# A nanobody against a Patescibacteria nucleotidyltransferase domain

Target, a polymerase beta nucleotidyltransferase domain-containing protein from the Patescibacteria group: MPRQTHEASLRKALARYRPSRAYLFGSRTRGDADAESDIDLLLIKETSQPFLERLKEFALLLPKDLPRVDAFIYTPEEFETMQERENPLVMRALREGTLLYEASH

Starting binder, a nanobody (VHH): QVQLVESGGGSVQAGGSLRLSCAASGVTISDYILGWFRQAPGKQREFVAAIGSSSGITYYADSVKGRFTITRDNAKNTMYLQMDSLKPEDTAVYYCNALRILGDGGFTLYWGQGTQVTVSS

Backbone model:
């Protein structure tokens, strides 16, 4: 059973970070995760920051008691390019992922 | 004591290939997001590639996409960067790193010492 408290904490961090969208994928979307399973995220965020700085900024918003978080953060332009080129990660996230957060317009 | 040690650098003609290794000790790399960065003379260090801890998610800078491949071998506690179709603009010192997001505003970040790659035209 997925732990609902992790999801609530994660949604709060996402609401503070304000990506355009965030997808949860991997074992947690298939229902075969346990408490120690990684949290795999694909975030789309408008930013001018280099790759590593995006991860550091997001890390600052995460609560202490989460399992290991793997986050990959793309700009909308990067994501669109990857989608147009049928990047396997993006296609997997769109096909199998759960949309965990989406900014309102 | 944590160490990341790059190897496999050297000189090669344009169009050639090199495989870089990053061997870790004092940490278990399966717990880390792993990355490669490079710094050319007179330039800032720039991102090259990254691979997630468990998911196999990869991310590449546009300048290397399709030519470079990052992989990991958790059993050997080592990651690799296969660099194909090398260009003179790939000349740089290449660094590996290991990042783990800890939450509560924290993370752990280790860097290697670097290995030189030189691509001549």
């Amino acid at each position: 059973m997925p732990r609902q408290t992790h999801e609530a904490s994660l949604r709060k961090a996402l609401a503070r970070y304000r990506p355009s969208r965030a997808y949860l994928f991997g074992s947690r979307t298939r229902g075969d995760a346990d408490a120690e399973s990684d949290i795999d995220l694909l975030l789309i965020k408008e930013t001018s920051q280099p790759f590593l700085e995006r991860l550091k900024e997001f890390a600052l918003l995460l609560p202490k008691d989460l399992p290991r978080v793997d986050a990959f953060i793309y700009t909308p332009e990067e994501f669109e390019t990857m989608q147009e080129r049928e990047n396997p990660l993006v296609m997997r996230a769109l096909r199998e992922g759960t949309l965990l957060y989406e900014a309102s317009h | 004591q944590v160490q990341l040690v790059e190897s496999g650098g050297g000189s090669v003609q344009a169009g050639g290939s090199l495989r870089l290794s990053c061997a870790a000790s004092g940490v278990t790399i399966s717990d880390y997001i792993l990355g490669w960065f490079r710094q050319a003379p007179g330039k800032q260090r720039e991102f090259v590639a990254a691979i997630g801890s468990s998911s196999g998610i990869t991310y590449y800078a546009d300048s290397v996409k399709g030519r470079f491949t990052i992989t990991r071998d958790n059993a050997k506690n080592t990651m690799y960067l296969q660099m194909d179709s090398l260009k003179p603009e790939d000349t740089a010192v290449y660094y590996c790193n290991a990042l783990r997001i800890l939450g509560d505003g924290g993370f752990t970040l280790y860097w290697g010492q670097g290995t030189q790659v030189t691509v001549s035209s």

Residues are numbered sequentially along each chain, without an antibody numbering scheme. Every structure and binding effect described here is computed, and none has been measured.

## The site

The target presents a helical face running from F51 to L60, followed by a loop carrying L62, P63 and K64. Beside it lie strands bearing D40, L42, D70, F72 and Y74, with F25, D38, R68 and L89 around their edges. The binder's CDR2 sits over the strands, CDR3 follows the helix and loop, and CDR1 reaches toward the target's R68. Framework residues F37, F47 and W111 cover the target's F51 and L52.

All mutations are in the binder. Each variant is made from, and compared with, the best design so far, called the parent.

## Contacts across the CDRs

The first variant combines I33N, S53N and D104H. In the parent, I33 rests against the target's D70, S53 hydrogen-bonds to its D38 and D70, and D104 pairs backbones with its L62 while touching K64. If these mutations are made, the binder is predicted to bind far worse. No reliable placement emerges, and with every CDR altered, the loss cannot be assigned to one position.

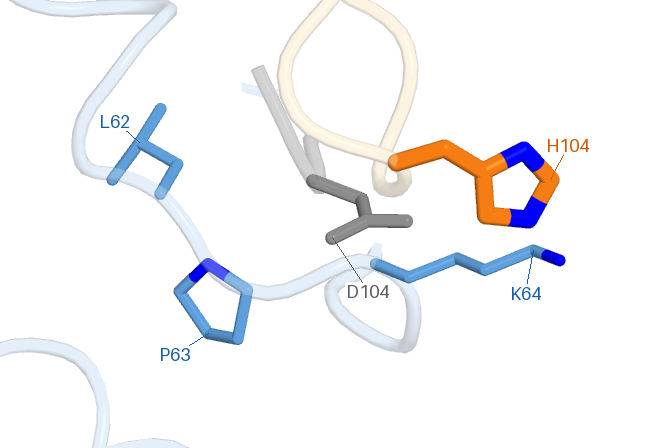
D104H overlaid on the parent's pose near target L62, P63 and K64, with the old side chain gray, the new one orange and target residues blue. In every panel, a dashed line is a polar contact in that particular model; only those that persist from model to model count as bonds in the text.

Next come S55Y, D104Y and G105Y. S55 only grazes the target's D40, D70 and R92, D104 holds its loop, and G105 brushes its A59, L60 and L62. This variant is predicted to bind worse. Y55 reaches target F25, G26, D40 and R92, while Y105 meets L60 and L61 and takes over the backbone bond to L62. Binder S54 no longer rests on target D38. The bulky rings may add surface at the expense of fit.

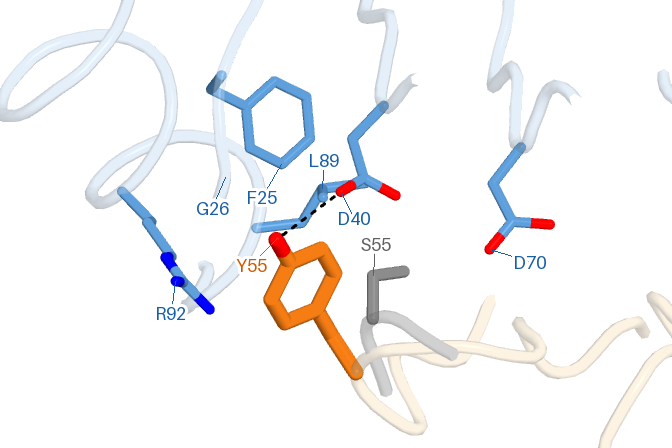
S55Y among target F25, G26, D40, D70 and R92.

I57D replaces a CDR2 side chain nestled against the target's F25, F72 and L89. It is expected to make binding far worse, and the complex has no dependable model. The likely cause is the cost of stripping water from a carboxylate in a hydrophobic pocket that offers it no partner.

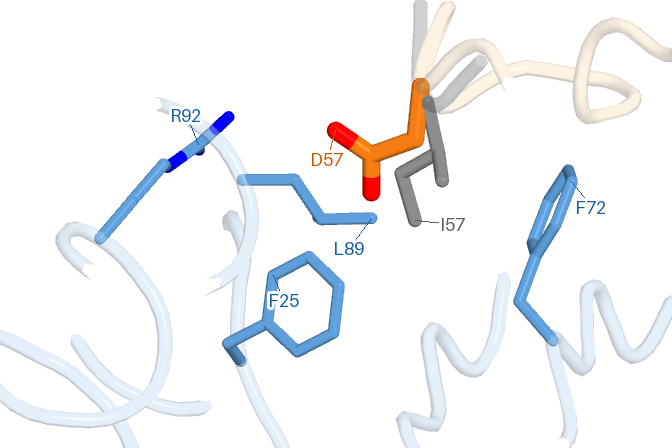
I57D overlaid on the parent's pose beside target F25, F72, L89 and R92.

G106S adds a small side chain in CDR3, where the glycine only skims the target's A59. The mutant is expected to bind far less tightly than the parent. Its position on the target becomes uncertain, a result that so slight a contact does not explain.

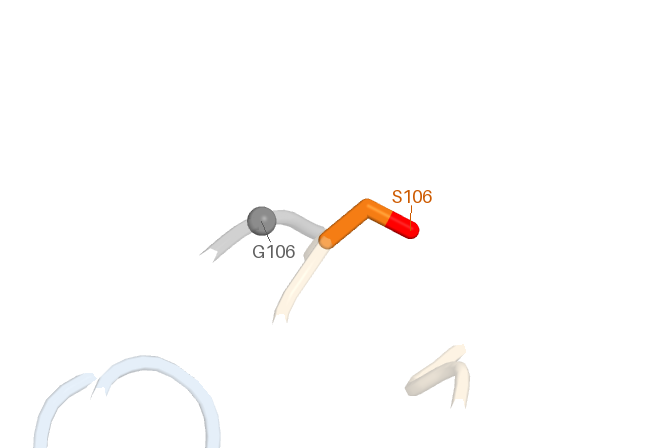
G106S, with no target residue close enough to draw.

Y59H, G105E and F107R arrive together. Y59 lies against the target's F51, F72 and Y74 and hydrogen-bonds to E78, G105 is near its helix end, and F107 leans on its K56. The combination is a large predicted setback, with no convincing bound arrangement. Histidine may fill the aromatic cluster poorly, and arginine may be repelled by target K56, but these effects are not separated.

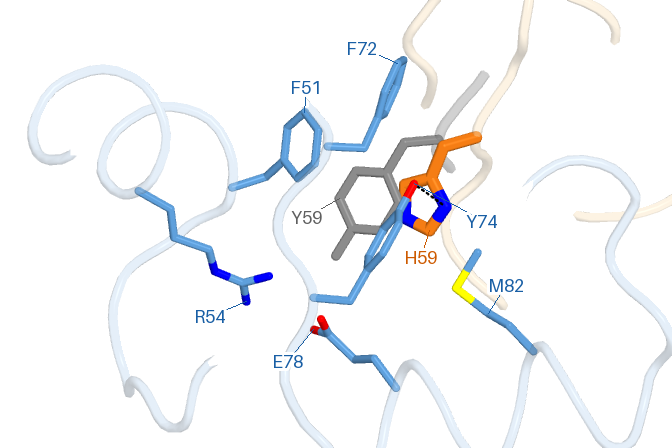
Y59H with target F51, R54, F72, Y74 and E78.

## CDR2 and the strand surface

I57L changes the shape of the side chain facing the target's F25, F72 and L89. With this mutation, the binder is predicted to bind better. Leucine keeps those partners and also reaches target L42. Binder I33 and A50 now touch target F72, and S55 settles against F25. Moving the branch one carbon away from the backbone seems to seat the loop more snugly while keeping the pocket nonpolar. I57L is carried forward.

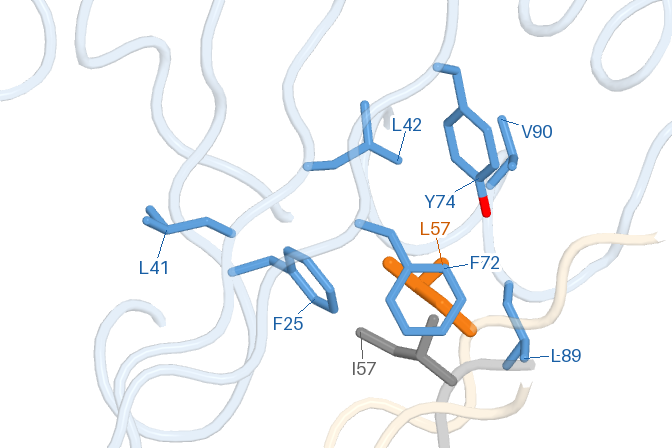
I57L among target F25, L42, F72 and L89.

The next variant carries S30E, S53V and L109F. S30 is on the fringe of the target's R68, S53 bonds to its D70 through backbone and side chain, and L109 lightly meets its L52 and K56. Computed binding is about equal, so the parent stays. E30 finds no lasting partner, V53 rests on target D70 and keeps the backbone bond, and F109 contacts target L52. The hydroxyl at 53 appears dispensable, though gains and losses could be cancelling.

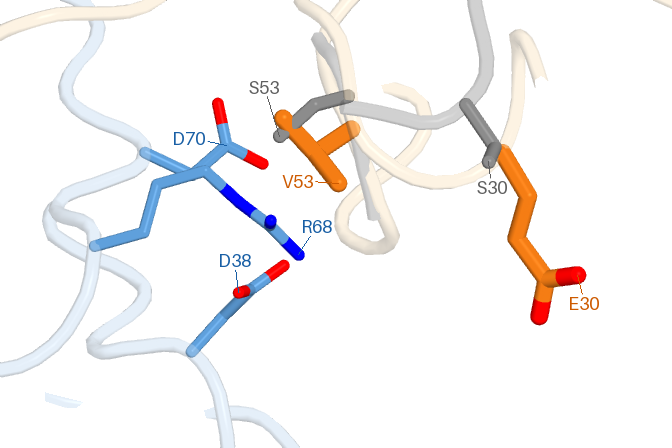
S53V and S30E near target D38, R68 and D70.

S55P alters a serine that now touches the target's F25 and D40 and hydrogen-bonds to its D70 and R92. The prediction is weaker binding. Proline retains only a glancing contact with target R92, while binder S54 loses target D38 and L57 loses L42. New backbone bonds along CDR3 do not compensate. The rigid ring probably distorts the CDR2 turn.

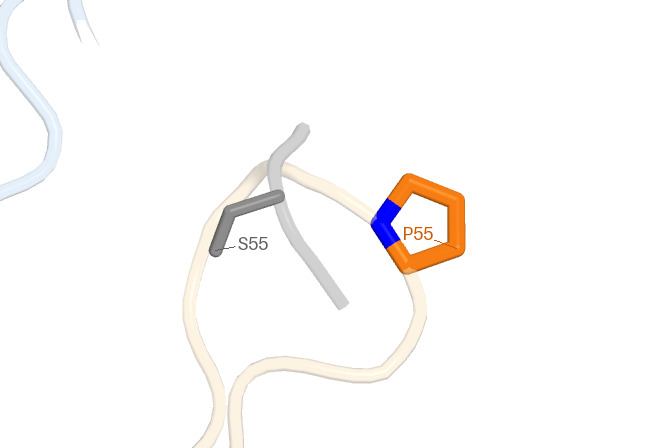
S55P with the parent overlaid on the variant's pose, and no target residue close enough to draw.

G52T, L57V and Y59I all fall in CDR2. G52 sits lightly by the target's D70 and F72, L57 fills the pocket, and Y59 spans target F51, F72, Y74 and E78. This mutant is modelled as binding far less tightly than the parent. The binder shifts: T52 meets target F72, V57 keeps only L89, and I59 touches F72 and L89. Binder F47 and A50 leave target F51. Shorter, beta-branched residues at 57 and 59 plausibly underfill the surface, and threonine may crowd it.

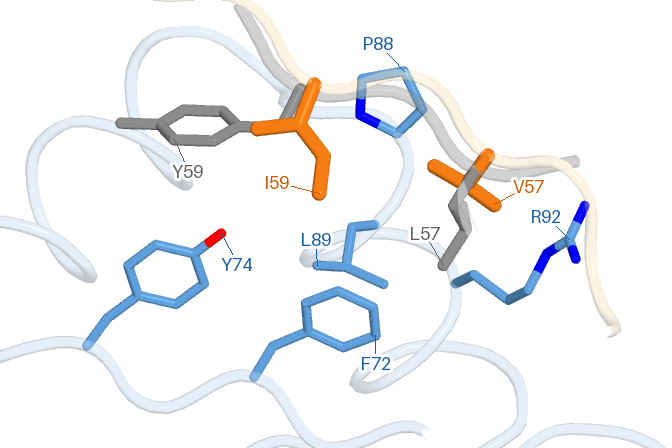
L57V and Y59I near target F72, Y74 and L89, with the parent overlaid on the variant's pose.

S55L puts a hydrophobic side chain in place of the serine next to the target's F25, D40, D70 and R92. It is a neutral change for predicted binding and is not kept. Leucine touches target F25 and A93 but loses the hydrogen bonds, and binder S54 again leaves target D38, as L57 does L42. Because these losses are tolerated here, proline's penalty more likely comes from its constrained backbone or its lost F25 contact.

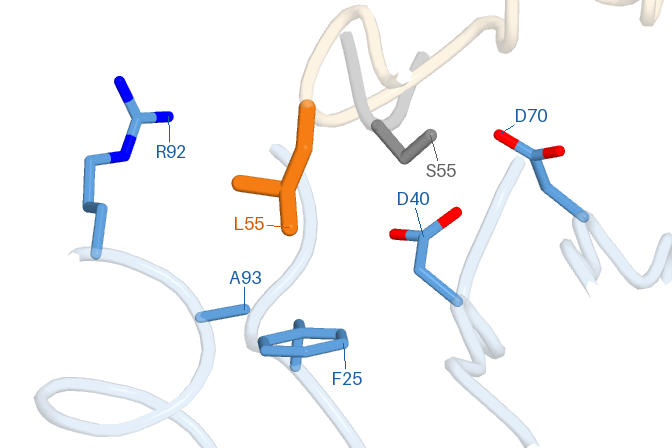
S55L with target F25, D40, D70, R92 and A93.

## CDR3 and the loop beyond the helix

G105D replaces a glycine that pairs backbones with the target's A59. If it is made, the binder is expected to bind equally well, so the parent stands. D105 merely brushes target L60, and binder D104 loses its backbone bonds to target A59 and L62. Meanwhile binder F107 gains target A59 and L60, and I33 gains L55. The loop appears able to trade hydrogen bonds for nonpolar contact.

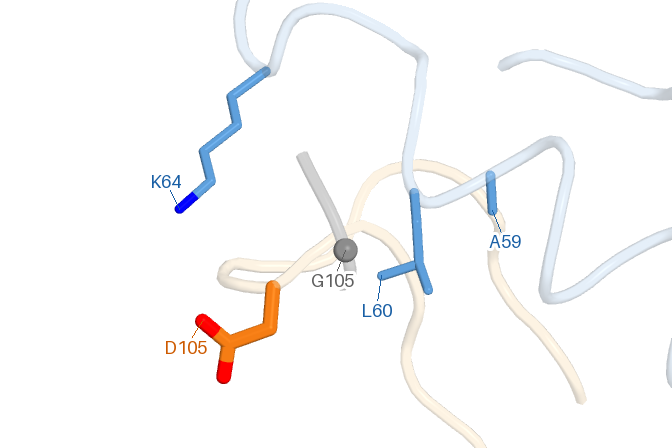
G105D near target A59, L60 and K64.

S54I, D104V and G106W follow. S54 hydrogen-bonds to the target's D38, D40 and D70, D104 binds the backbone of its A59 and L62, and G106 lies just off A59. This variant is expected to bind worse. I54 touches target D38 without any of the hydrogen bonds, V104 keeps the L62 bond and meets P63 and K64, and W106 makes no consistent contact. Removing a hydroxyl from the acidic cluster is a plausible cause, though it is not isolated.

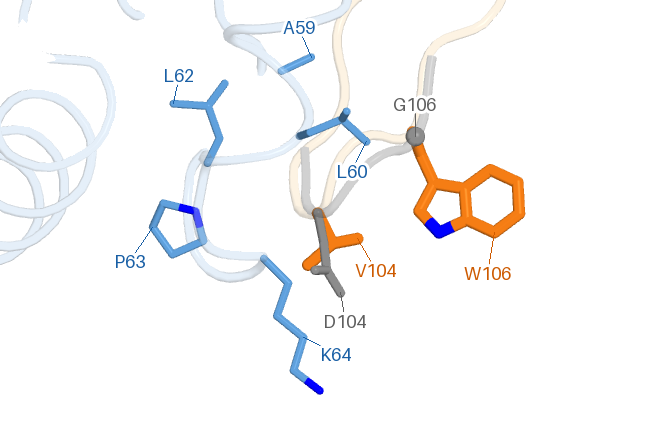
D104V and G106W near target A59, L60, L62, P63 and K64.

Another combination is Y59R, G103D and D104Y. Y59 occupies the target's aromatic cluster beside E78, G103 skirts its loop, and D104 is bonded to that loop's backbone. Together they make modelled binding far worse. R59 keeps the aromatic neighbours and forms a salt bridge with target E78, but comes close to the positive R54. D103 bonds to the backbone of target D65, while Y104 loses its hold on the loop. Charge repulsion and a loosened CDR3 may outweigh the salt bridge.

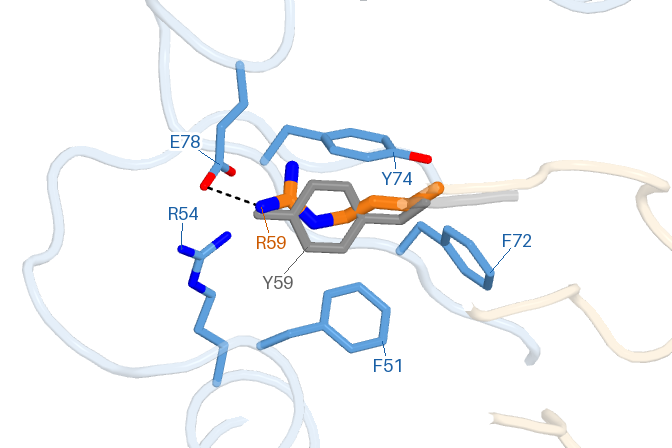
Y59R among target F51, R54, F72, Y74 and E78.

S55D, L57S and D104E change the serine beside the target's D40 and D70, the leucine in its pocket, and the aspartate against its K64. The mutant is predicted to bind far less tightly than the parent, and no trustworthy complex is obtained. Position 57 is again made polar, which likely hurts, and D55 could be repelled by the target's aspartates. The share due to E104 is unknown.

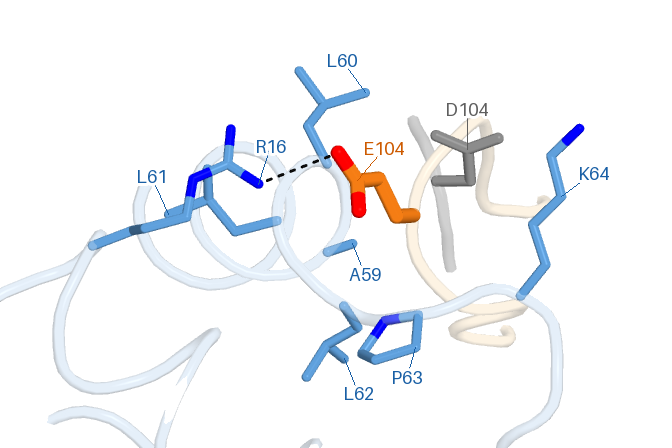
D104E beside target A59, L60, L62, P63 and K64.

## The helical face and the edge around D70

S53A, G106L and F107W are introduced together. S53 hydrogen-bonds to the target's D70, G106 skims its A59, and F107 lies along its K56. The set is a predicted improvement and becomes the parent. A53 keeps the backbone bond to target D70 and rests against D70 and R68. L106 remains peripheral, and W107 stays on target K56, where a larger ring may cover the lysine's carbon chain better. No single mutation can be credited. Since leucine is accepted at 106 here, the G106S result cannot reflect a strict need for glycine.

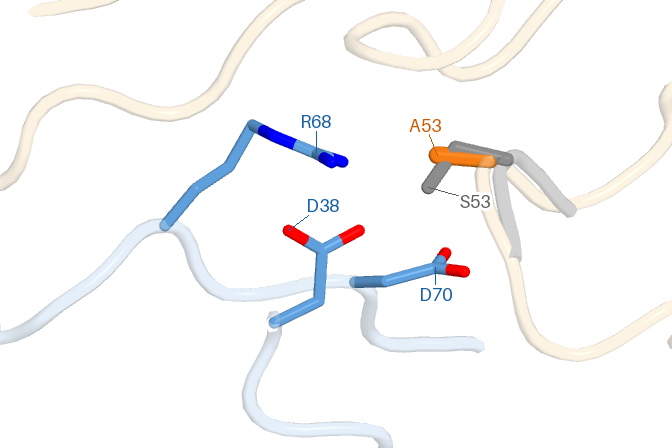
S53A with target D38, R68 and D70.

D31N, L99F and I101F act on a salt bridge to the target's R68 and on modest contacts with its L55 and A59, respectively. With all three, the binder is predicted to bind better, and they are carried forward. N31 still holds target R68, now through a hydrogen bond. F99 spreads over target L52, L55 and K56, while F101 reaches L55, F58, A59, L62, V69 and A71. Filling this hydrophobic groove between helix and strand is the likeliest source of the gain, although the mutations are not tested separately.

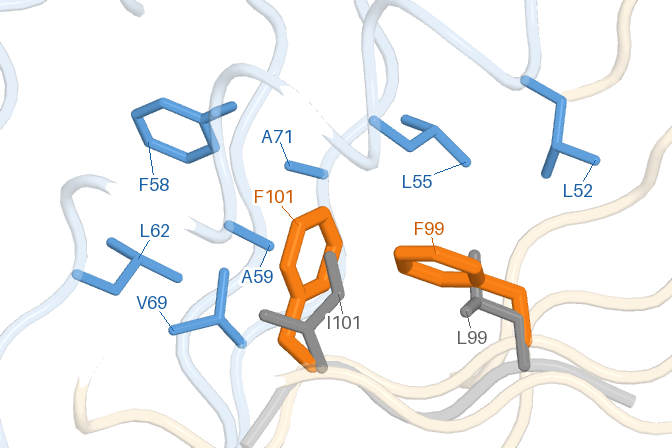
I101F and L99F against target L52, L55, F58, A59, L62, V69 and A71.

S55A removes the hydroxyl from a serine that touches the target's F25 and D40 and hydrogen-bonds to D70. The variant is expected to bind about equally and is not adopted. Alanine keeps only target F25, and binder S54 loses its bond to D38, while L57 gains target V90. As with S55L, the serine's hydrogen bonds appear replaceable.

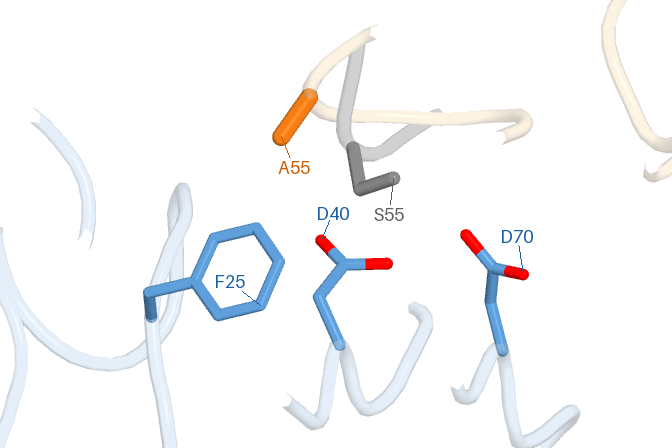
S55A near target F25, D40 and D70.

## The assembled interface

The best design carries D31N, S53A, I57L, L99F, I101F, G106L and F107W. It is predicted to bind far better than the starting nanobody, and its interface is modelled with confidence.

Final sequence: QVQLVESGGGSVQAGGSLRLSCAASGVTISNYILGWFRQAPGKQREFVAAIGASSGLTYYADSVKGRFTITRDNAKNTMYLQMDSLKPEDTAVYYCNAFRFLGDGLWTLYWGQGTQVTVSS

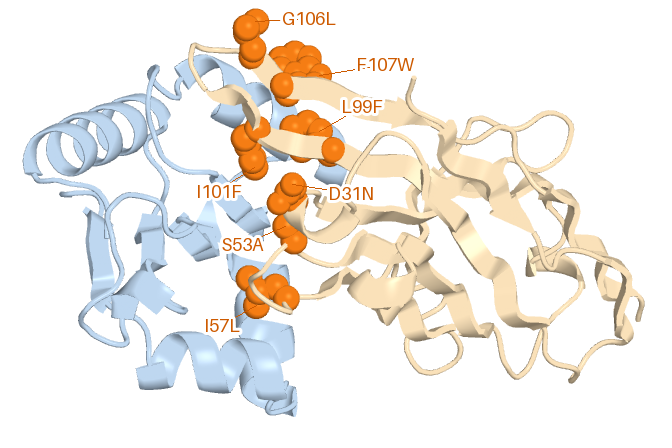
The final complex, with the target pale blue, the binder pale orange and side chains that differ from the start as orange spheres.

## What this target wants

The predictions favor well-fitted hydrophobic coverage of two surfaces. On the strands, binder position 57 prefers leucine in the pocket formed by target F25, L42, F72 and L89, the only gain traced to a single mutation. Tyrosine at 59 suits the target's F51, F72, Y74 and E78, and every variant replacing it fares far worse, always alongside other mutations. Along the helix, the favored design places aromatics at 99, 101 and 107, while framework F37, F47 and W111 cover target F51 and L52.

At the polar edge, the models support keeping binder S54 by the target's aspartates and D104 against its loop, though neither is changed alone. Position 53 can be small and nonpolar, retaining its backbone bond to target D70. Position 55 accepts serine, alanine or leucine, and neutral asparagine at 31 is compatible with target R68.

The predictions argue against charged or polar residues at binder position 57, proline at 55 and, for unclear reasons, serine at 106. Positive charges near target R54 or K56 and additional acids near D40 and D70 are also suspect, on the weaker evidence of combined mutations.